# A nanobody against a bacterial GIY-YIG domain-containing protein

The target is a GIY-YIG domain-containing protein from bacteria, possibly a single domain of it.

Target sequence: MPDKNWSSYLLKCSDGSLYCGVTKNMENRLIKHNEGTASKDTRSRLPVKLAAIKGDFTKREAFHLEYQIKNTPTHKKIATLNDWKPEN

Starting nanobody, numbered sequentially along the chain: QVQLVESGGGLVQAGDSLRLSCAASGRISSNSIMGWFRQALGKEREFVAVIIGSRAQAYYTDSVKGRFTISRDNAKNTVYLQMNSLKPEDTAVYYCARLLGYYVDGGYKSDGYHYWGQGTQVTVSS

Predicted starting complex, target first:
């Protein structure tokens, strides 16, 4: 059975924008973002802070939510994360 | 399936400290979102603290910042709430929860609980 240890998350960047990602370890991932070693997008807009997270997902579920959030206007991204539910 | 059992509550005086424990019956992954909530008599349950990971990913309601510390020991499947400088207004039943999600500006999501403990009473007299 696939592990449910993935999360989808949103970071608030220094310019007010929201970055969406997925991870199995939010603590380590946030450190890497703020060290400038995680993504070119966040590296140019540091520091970043956690804005929202939702977890207990399989890998497939977390990436599905990430895809939907990336296709969502900025002002709706947090609500999309909060309202999203895995199938079943 | 996870069951959560809180312990460590009691009757103390203002200024005292207490440490609450929340034992989980199933494995808590390092990425699990664990939290503490409280409900005073006649009031709605309110957010107190949440921890994501084991170190700097902890968030608190304003009224407890600087006084309460949430922590976890993943080897023991246990989450703690260290409560210092207790005040009468901290009197409540304290609940441990495993959350689906956490929204930093809003605290928690009402539909985001996976599991919920039975609570432990904390009473702070003046």
């Amino acid at each position: 059975m696939p592990d449910k240890n993935w999360s989808s998350y949103l970071l608030k960047c220094s310019d007010g924008s929201l970055y969406c990602g997925v991870t199995k370890n939010m603590e380590n991932r946030l450190i890497k973002h703020n060290e400038g070693t995680a993504s070119k997008d966040t590296r140019s807009r540091l520091p970043v802070k956690l804005a929202a997270i939702k977890g207990d997902f399989t890998k497939r579920e977390a990436f599905h939510l990430e895809y939907q959030i990336k296709n969502t206007p900025t002002h709706k991204k947090i609500a999309t994360l909060n309202d999203w539910k895995p199938e079943n | 399936q996870v069951q959560l059992v809180e312990s460590g509550g009691g009757l103390v005086q203002a200024g005292d400290s207490l440490r609450l424990s929340c034992a989980a019956s199933g494995r808590i992954s390092s990425n699990s979102i664990m939290g503490w909530f409280r409900q005073a008599l006649g009031k709605e349950r309110e957010f107190v603290a949440v921890i994501i990971g084991s170190r700097a990913q902890a968030y608190y309601t304003d009224s407890v910042k600087g006084r309460f510390t949430i922590s976890r020991d993943n080897a023991k499947n246990t989450v703690y709430l260290q409560m210092n400088s207790l005040k009468p207004e901290d009197t409540a039943v304290y609940y441990c929860a495993r959350l689906l999600g956490y929204y930093v500006d809003g605290g928690y999501k009402s539909d985001g609980y996976h599991y919920w403990g039975q609570g432990t009473q904390v009473t702070v007299s003046s």

All structures and binding effects described here are computed, and none is measured.

## The loops facing target Glu27 and Asp56

Round 1 introduces A56S in CDR2, and the predicted effect is neutral. Binder Ala56 hydrogen-bonds to target Glu27 through its backbone. Serine keeps that bond and adds one from its hydroxyl, which apparently contributes little, perhaps because water can satisfy these polar groups equally well. The starting design remains the baseline.

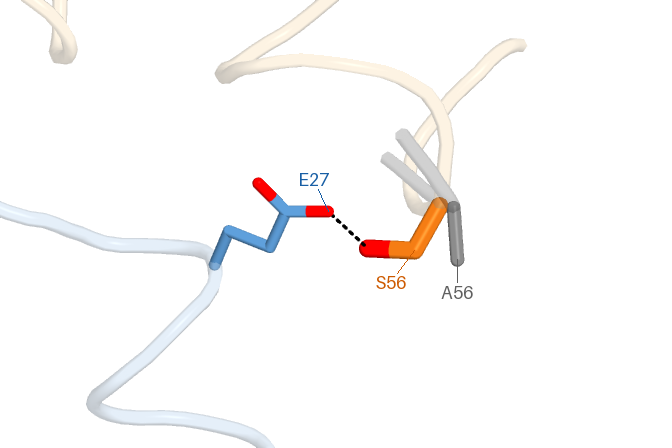
A56S beside target Glu27, with the old side chain in gray, the new one in orange and target residues in blue. The close-ups each come from a single predicted structure, whose polar contacts are dashed; the discussion ignores those that don't recur across predictions.

In round 2, R98Y at the base of CDR3 has a negative predicted effect. Binder Arg98 forms a salt bridge with target Asp56, which uncharged tyrosine cannot reproduce. The variant has no reliably modelled binding position, so the lost charge pair is a likely explanation only. Arginine stays.

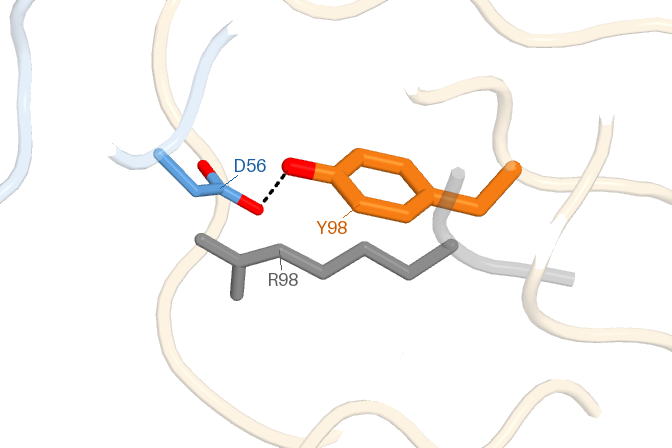
R98Y with target Asp56.

Round 3 tries R98P, and the predicted effect is negative. Proline also gives up the salt bridge to target Asp56, and its ring restricts the backbone where CDR3 leaves the framework. Either could matter, since the complex is too uncertain to inspect. The baseline is unchanged.

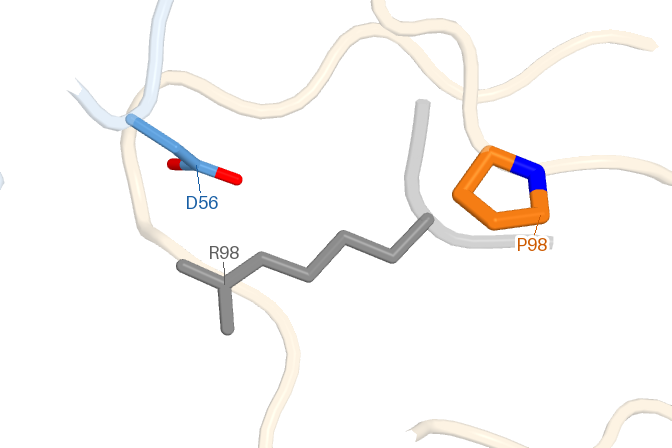
R98P with target Asp56.

## The target's Ile53 strand and its surroundings

For I33Y in CDR1, round 4 predicts a strongly negative effect. Binder Ile33 lies at the edge of contact with target Ile53 and Gly55. No dependable arrangement emerges with tyrosine, whose large ring may crowd the strand that CDR3 pairs with. The mutation is dropped.

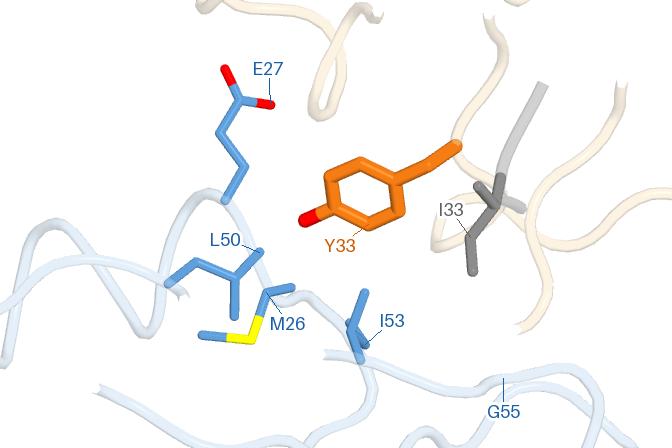
I33Y among target Met26, Glu27, Leu50, Ile53 and Gly55.

Round 5 makes K109R in CDR3, with a neutral predicted effect. Binder Lys109 rests against target Asn82, whereas arginine only grazes it. The charge is preserved and the looser contact has no evident cost, suggesting a peripheral position. The baseline keeps lysine.

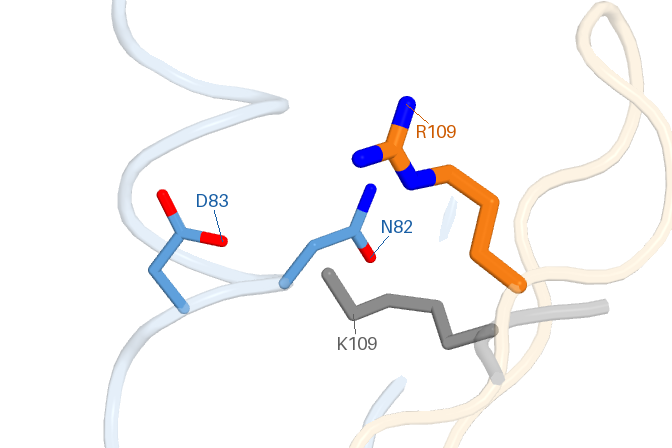
K109R near target Asn82 and Asp83.

Round 6 combines G53L and R55K in CDR2 with Y103F in CDR3, and the predicted effect is strongly negative. In the baseline, binder Gly53 just reaches target Glu27, binder Arg55 lies against that glutamate and bonds to it through the backbone, and binder Tyr103 contacts target Ile78. The variant cannot be placed with confidence. Leucine may demand space or a backbone shape that glycine's position does not allow, but the mutations are not separated and none is kept.

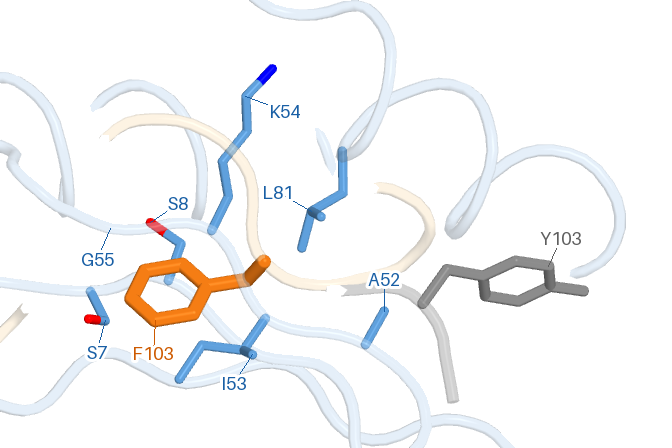
Y103F, with the variant laid onto the earlier design's pose, shown with target Ser7, Ser8, Ala52 to Gly55 and Leu81.

The CDR3 pair R98V and L100I gives a negative predicted effect in round 7. Valine removes the binder's salt bridge to target Asp56. Isoleucine puts a branch close to the main chain where binder Leu100 makes a backbone hydrogen bond with target Gly55. The resulting complex is uncertain, and although the lost charge fits rounds 2 and 3, isoleucine's share is unknown. Both are discarded.

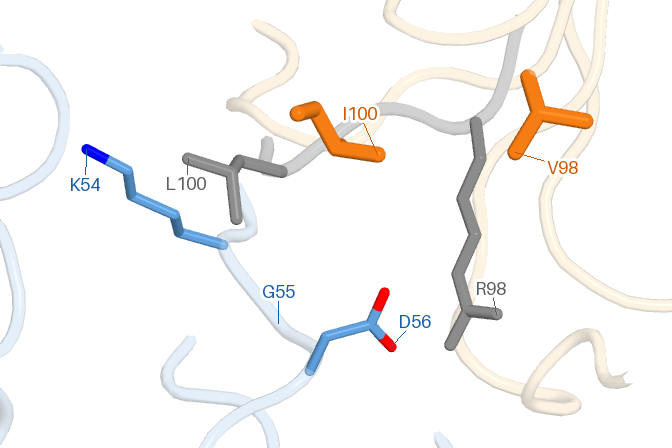
R98V and L100I beside target Lys54, Gly55 and Asp56.

With Y102R in round 8, the predicted effect is strongly negative. Binder Tyr102 pairs with target Ile53 through a backbone hydrogen bond, which arginine could in principle also make, yet no trustworthy complex is obtained. That bond alone does not explain the result; the aromatic ring may help hold CDR3 in shape. Tyrosine is retained.

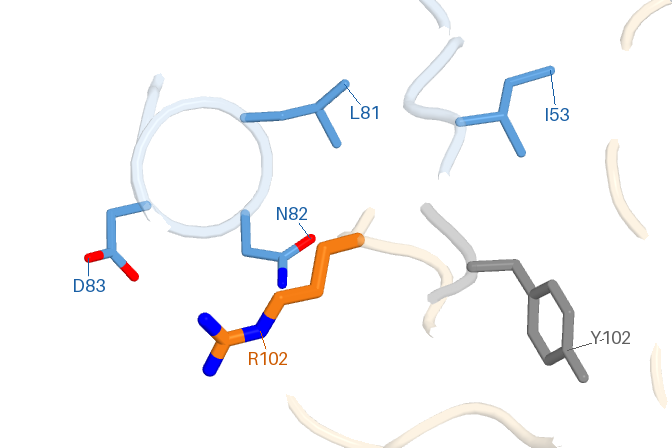
Y102R, with the variant laid onto the earlier design's pose, near target Ile53, Leu81, Asn82 and Asp83.

Round 9 shortens a CDR2 side chain with R55S, and the predicted effect is neutral. Binder Arg55 has a backbone hydrogen bond and a packing contact with target Glu27, while serine makes only a glancing contact. Despite the nearby acid, this arginine forms no salt bridge and seems dispensable. The baseline stands.

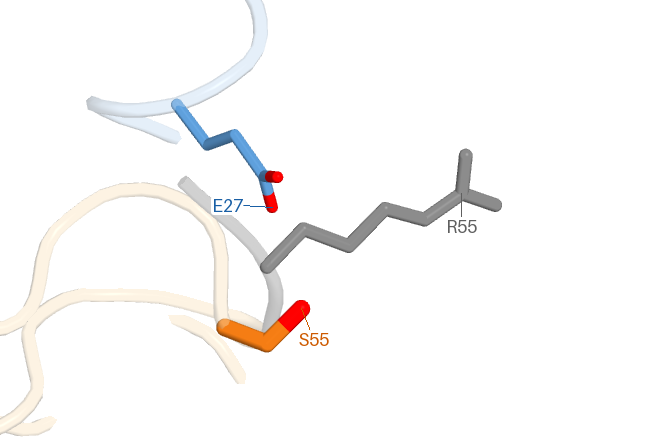
R55S beside target Glu27.

R98K follows in round 10, with essentially no predicted effect. Lysine preserves the salt bridge to target Asp56, although binder Ile52 loses contact with target Met26 elsewhere. Set against tyrosine and proline, this suggests that positive charge is what position 98 needs. Lysine offers no gain, so arginine stays.

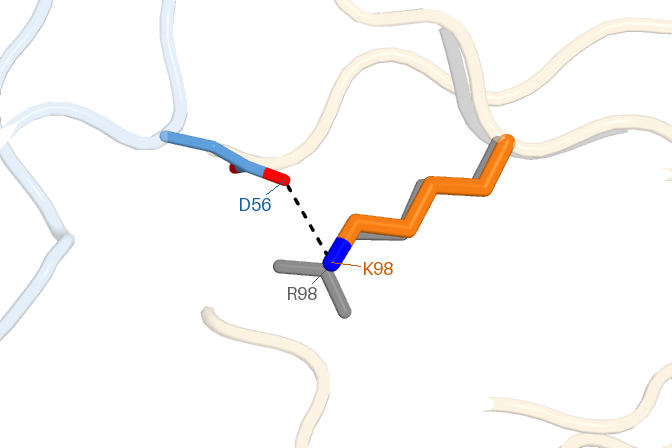
R98K with target Asp56.

Round 11 pairs I33T with Y102F, for a negative predicted effect. Threonine puts a smaller, polar group where binder Ile33 skirts target Ile53 and Gly55. Phenylalanine removes the hydroxyl from binder Tyr102, whose bond to target Ile53 uses only the backbone. The variant's position on the target is unresolved, and this round cannot assign the loss to either mutation. Neither is carried forward.

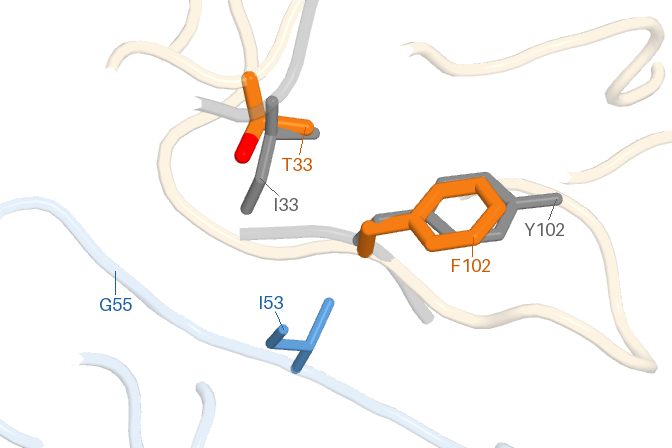
I33T and Y102F beside target Ile53 and Gly55.

## CDR3 near target Asn82, and the neighbouring loops

In round 12, K109P has a neutral predicted effect. Binder Lys109 leans on target Asn82, and proline scarcely reaches it. Tolerance of both arginine and an uncharged, rigid residue implies that the interface depends little on this side chain. The baseline is still the starting design.

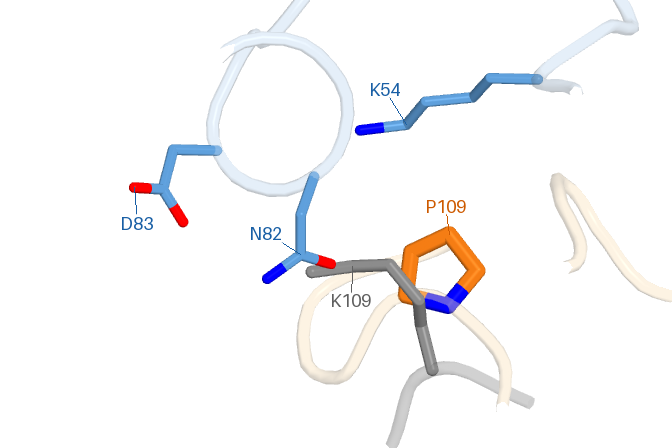
K109P near target Lys54, Asn82 and Asp83.

Round 13 introduces Y103D, and the predicted effect is positive. Binder Tyr103 lies against target Ile78, whereas the shorter aspartate contacts target Asn82 and hydrogen-bonds to it. A carboxylate is a good partner for an asparagine amide, which may explain the gain. The improvement comes even though binder Arg55 and Ala56 lose their contacts with target Glu27. This variant becomes the baseline.

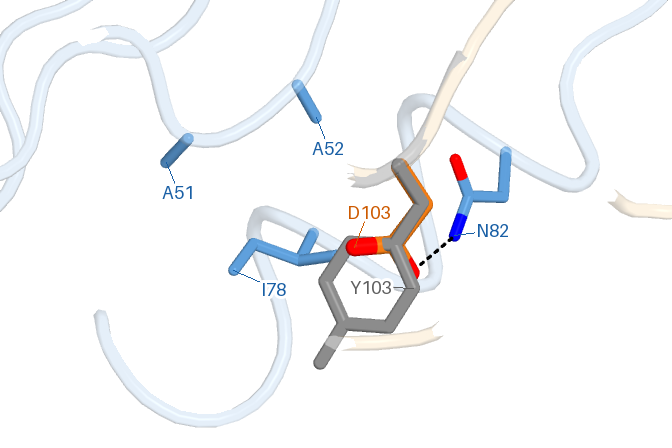
Y103D among target Ala51, Ala52, Ile78 and Asn82.

Round 14 brings together I52M and Q57F in CDR2 and L99R in CDR3; their predicted effect is strongly negative. In the baseline, binder Ile52 sits against target Met26 and Ile53. Binder Gln57 contacts target Met26 and Glu27 and hydrogen-bonds to the Met26 backbone, while binder Leu99 only brushes target Asp56. No reliable binding geometry is found for the variant. Altered packing around Met26 or a disturbed CDR3 base could be responsible, but no single mutation can be blamed. All are dropped.

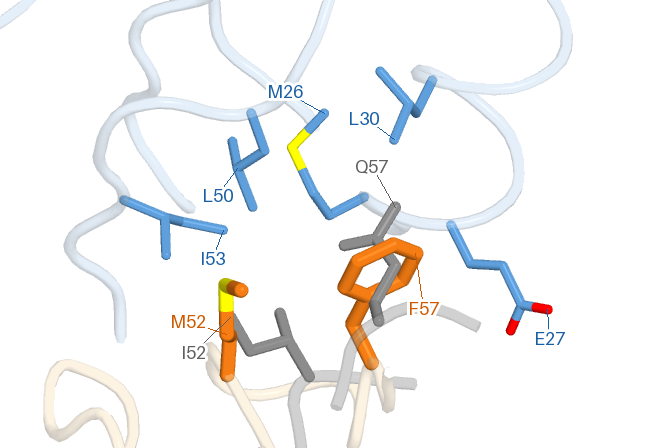
I52M and Q57F among target Met26, Glu27, Leu30, Leu50 and Ile53.

The predicted effect of G101F in round 15 is positive. Binder Gly101 has no side chain and makes only marginal contact with target Ile53 and Lys54. Phenylalanine reaches target Ala52, Lys54, Leu81 and Asn82, probably burying nonpolar surface left uncovered between the strand and the helix.

Elsewhere, binder Ser30 gains a hydrogen bond to the backbone of target Lys24, and binder Leu100 gains contact with target Asp56. Binder Asp103 and Lys109 both lose contact with target Asn82, so the aspartate's bond from round 13 is evidently not essential. G101F joins Y103D in the baseline.

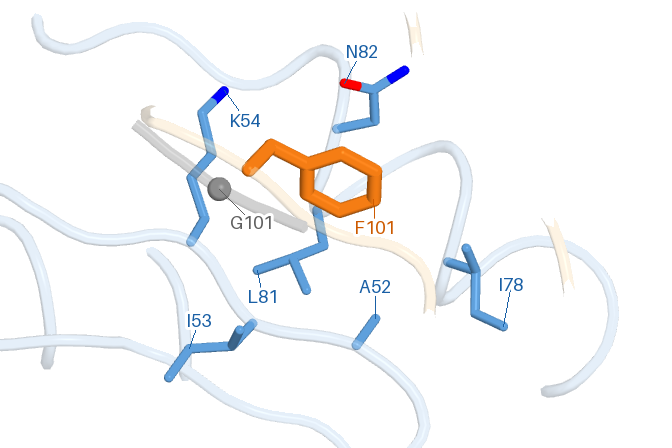
G101F among target Ala52, Ile53, Lys54, Ile78, Leu81 and Asn82.

Round 16 combines S29R and N31P in CDR1 with R98Y, giving a strongly negative predicted effect. Binder Ser29 contacts target Asn5, while binder Asn31 hydrogen-bonds to target Ser7 and lies along Lys24 and Asn25. Proline lacks asparagine's hydrogen-bonding side chain, and tyrosine again removes the salt bridge to target Asp56. The modelled complex is unreliable. R98Y is already unfavorable alone in round 2, so the CDR1 mutations may add to the damage, but neither is isolated. The baseline is unchanged.

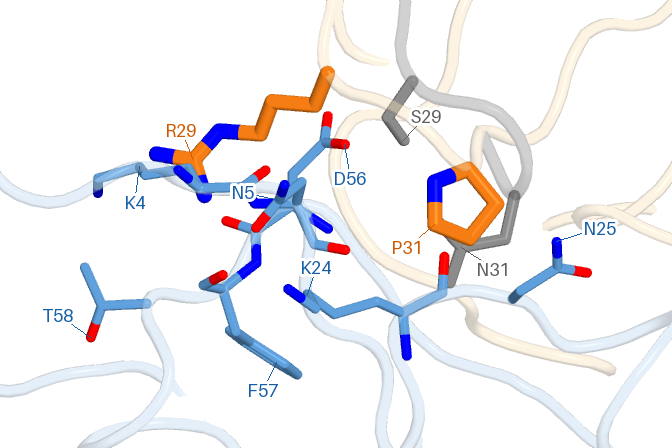
S29R and N31P, with the variant laid onto the earlier design's pose, near target Lys4, Asn5, Lys24, Asn25 and Asp56 to Thr58.

## CDR2 and the target helix from Met26 to Ile31

Q57I and Y102F together have a positive predicted effect in round 17. In the current baseline, binder Gln57 only skims target Leu30 and Leu50. Isoleucine settles against target Met26, Glu27 and Leu30, a partly nonpolar face that should suit a hydrocarbon side chain. Binder Phe102 keeps the backbone bond to target Ile53. Binder Ala56 also recovers its backbone bond to target Glu27, and binder Asp103 now contacts target Ile78.

The new packing points toward Q57I, although it is not tested alone. Because Y102F is tolerated here, I33T becomes the likelier cause of the loss in round 11, albeit on a different baseline. Both Q57I and Y102F are carried forward.

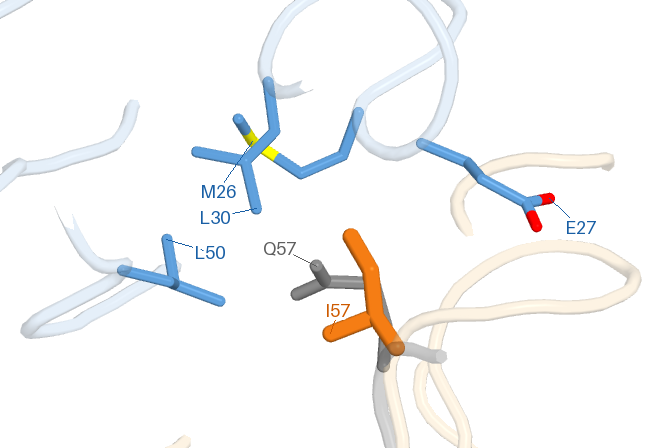
Q57I against target Met26, Glu27, Leu30 and Leu50.

Round 18 tests A56V, and the predicted effect is neutral. Like alanine, the binder's valine touches target Glu27 and bonds to it through the backbone. The extra methyl groups find no new partner, consistent with the indifference to serine in round 1. The baseline keeps alanine.

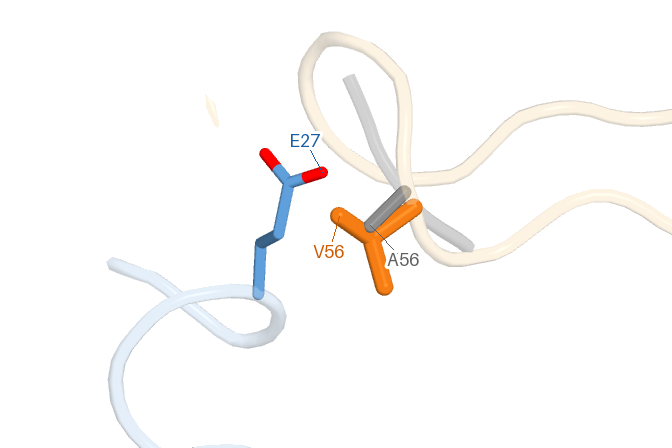
A56V beside target Glu27.

In round 19, I28L in CDR1 with S54I and A56K in CDR2 yields a positive predicted effect. Binder position 28 has no persistent target contact with either residue. Binder Ile54 gives up serine's side-chain hydrogen bond to target Glu27 but keeps the backbone bond. Binder Lys56 retains alanine's contacts with Glu27 and extends to target Ile31. Meanwhile, binder Ser30 trades its bond to the target Lys24 backbone for contact with Asn25.

Lysine's longer reach may help where serine and valine do not, and its charge suits the nearby glutamate, though no salt bridge is modelled. The gain belongs to the combination, which is kept whole.

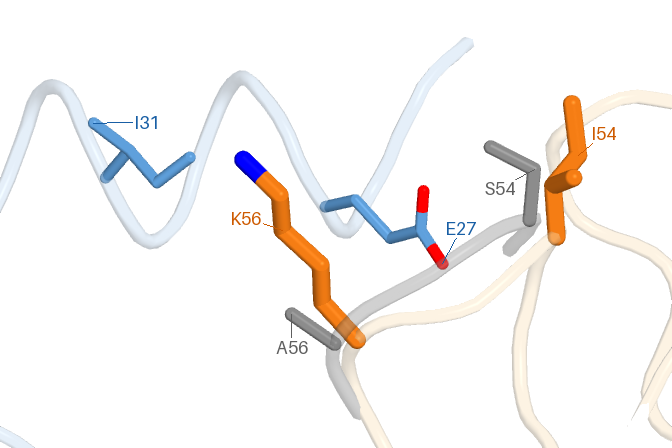
S54I and A56K beside target Glu27 and Ile31.

## The assembled interface

The best design overall is the round 19 variant, carrying I28L, S54I, A56K, Q57I, G101F, Y102F and Y103D. Its predicted effect relative to the start is strongly positive, and its interface is modelled with confidence.

Final nanobody sequence: QVQLVESGGGLVQAGDSLRLSCAASGRLSSNSIMGWFRQALGKEREFVAVIIGIRKIAYYTDSVKGRFTISRDNAKNTVYLQMNSLKPEDTAVYYCARLLFFDVDGGYKSDGYHYWGQGTQVTVSS

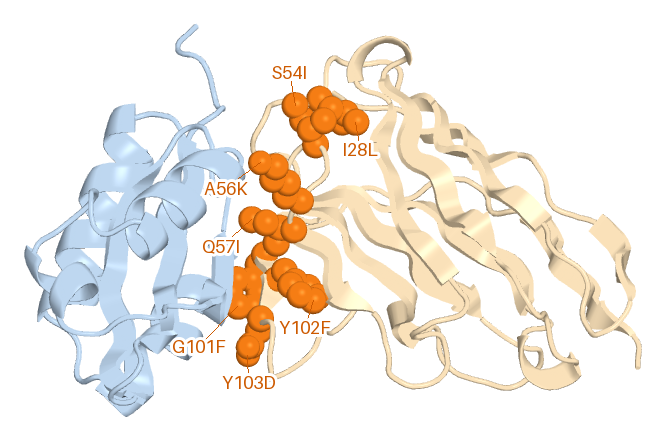
The whole final complex, with the target in pale blue, the binder in pale orange and side chains that differ from the start as orange spheres.

The predictions favor a CDR3 that pairs backbone to backbone with the target strand, joining binder Leu100, Phe102 and Val104 to target Gly55, Ile53 and Ala51, respectively. Beside this pairing, they favor a positive charge at binder position 98 for target Asp56, and a large nonpolar ring at 101 to cover target Ala52, Lys54, Leu81 and Asn82. Either tyrosine or phenylalanine serves at 102. Aspartate is preferred to tyrosine at 103, although its shifting contacts leave the reason unsettled. Binder Tyr113, never mutated, adds a hydrogen bond to target Lys85.

In CDR2, the best predicted design holds target Glu27 with backbone hydrogen bonds from positions 54 to 56, and extra side-chain hydroxyls there seem unnecessary. Binder Ile52 and Ile57 supply aliphatic packing around target Met26, and Lys56 reaches target Ile31. In CDR1, Ile33 meets target Ile53, while Asn31 hydrogen-bonds to target Ser7 and the backbone of Thr23, Asn25 and Met26. The side chains at binder positions 55 and 109 appear to matter little.

The predictions argue against removing the charge at binder position 98, placing tyrosine at 33 or placing arginine at 102. G53L, N31P, I33T and the other mutations seen only in unfavorable combinations warrant caution, but their individual effects remain unknown.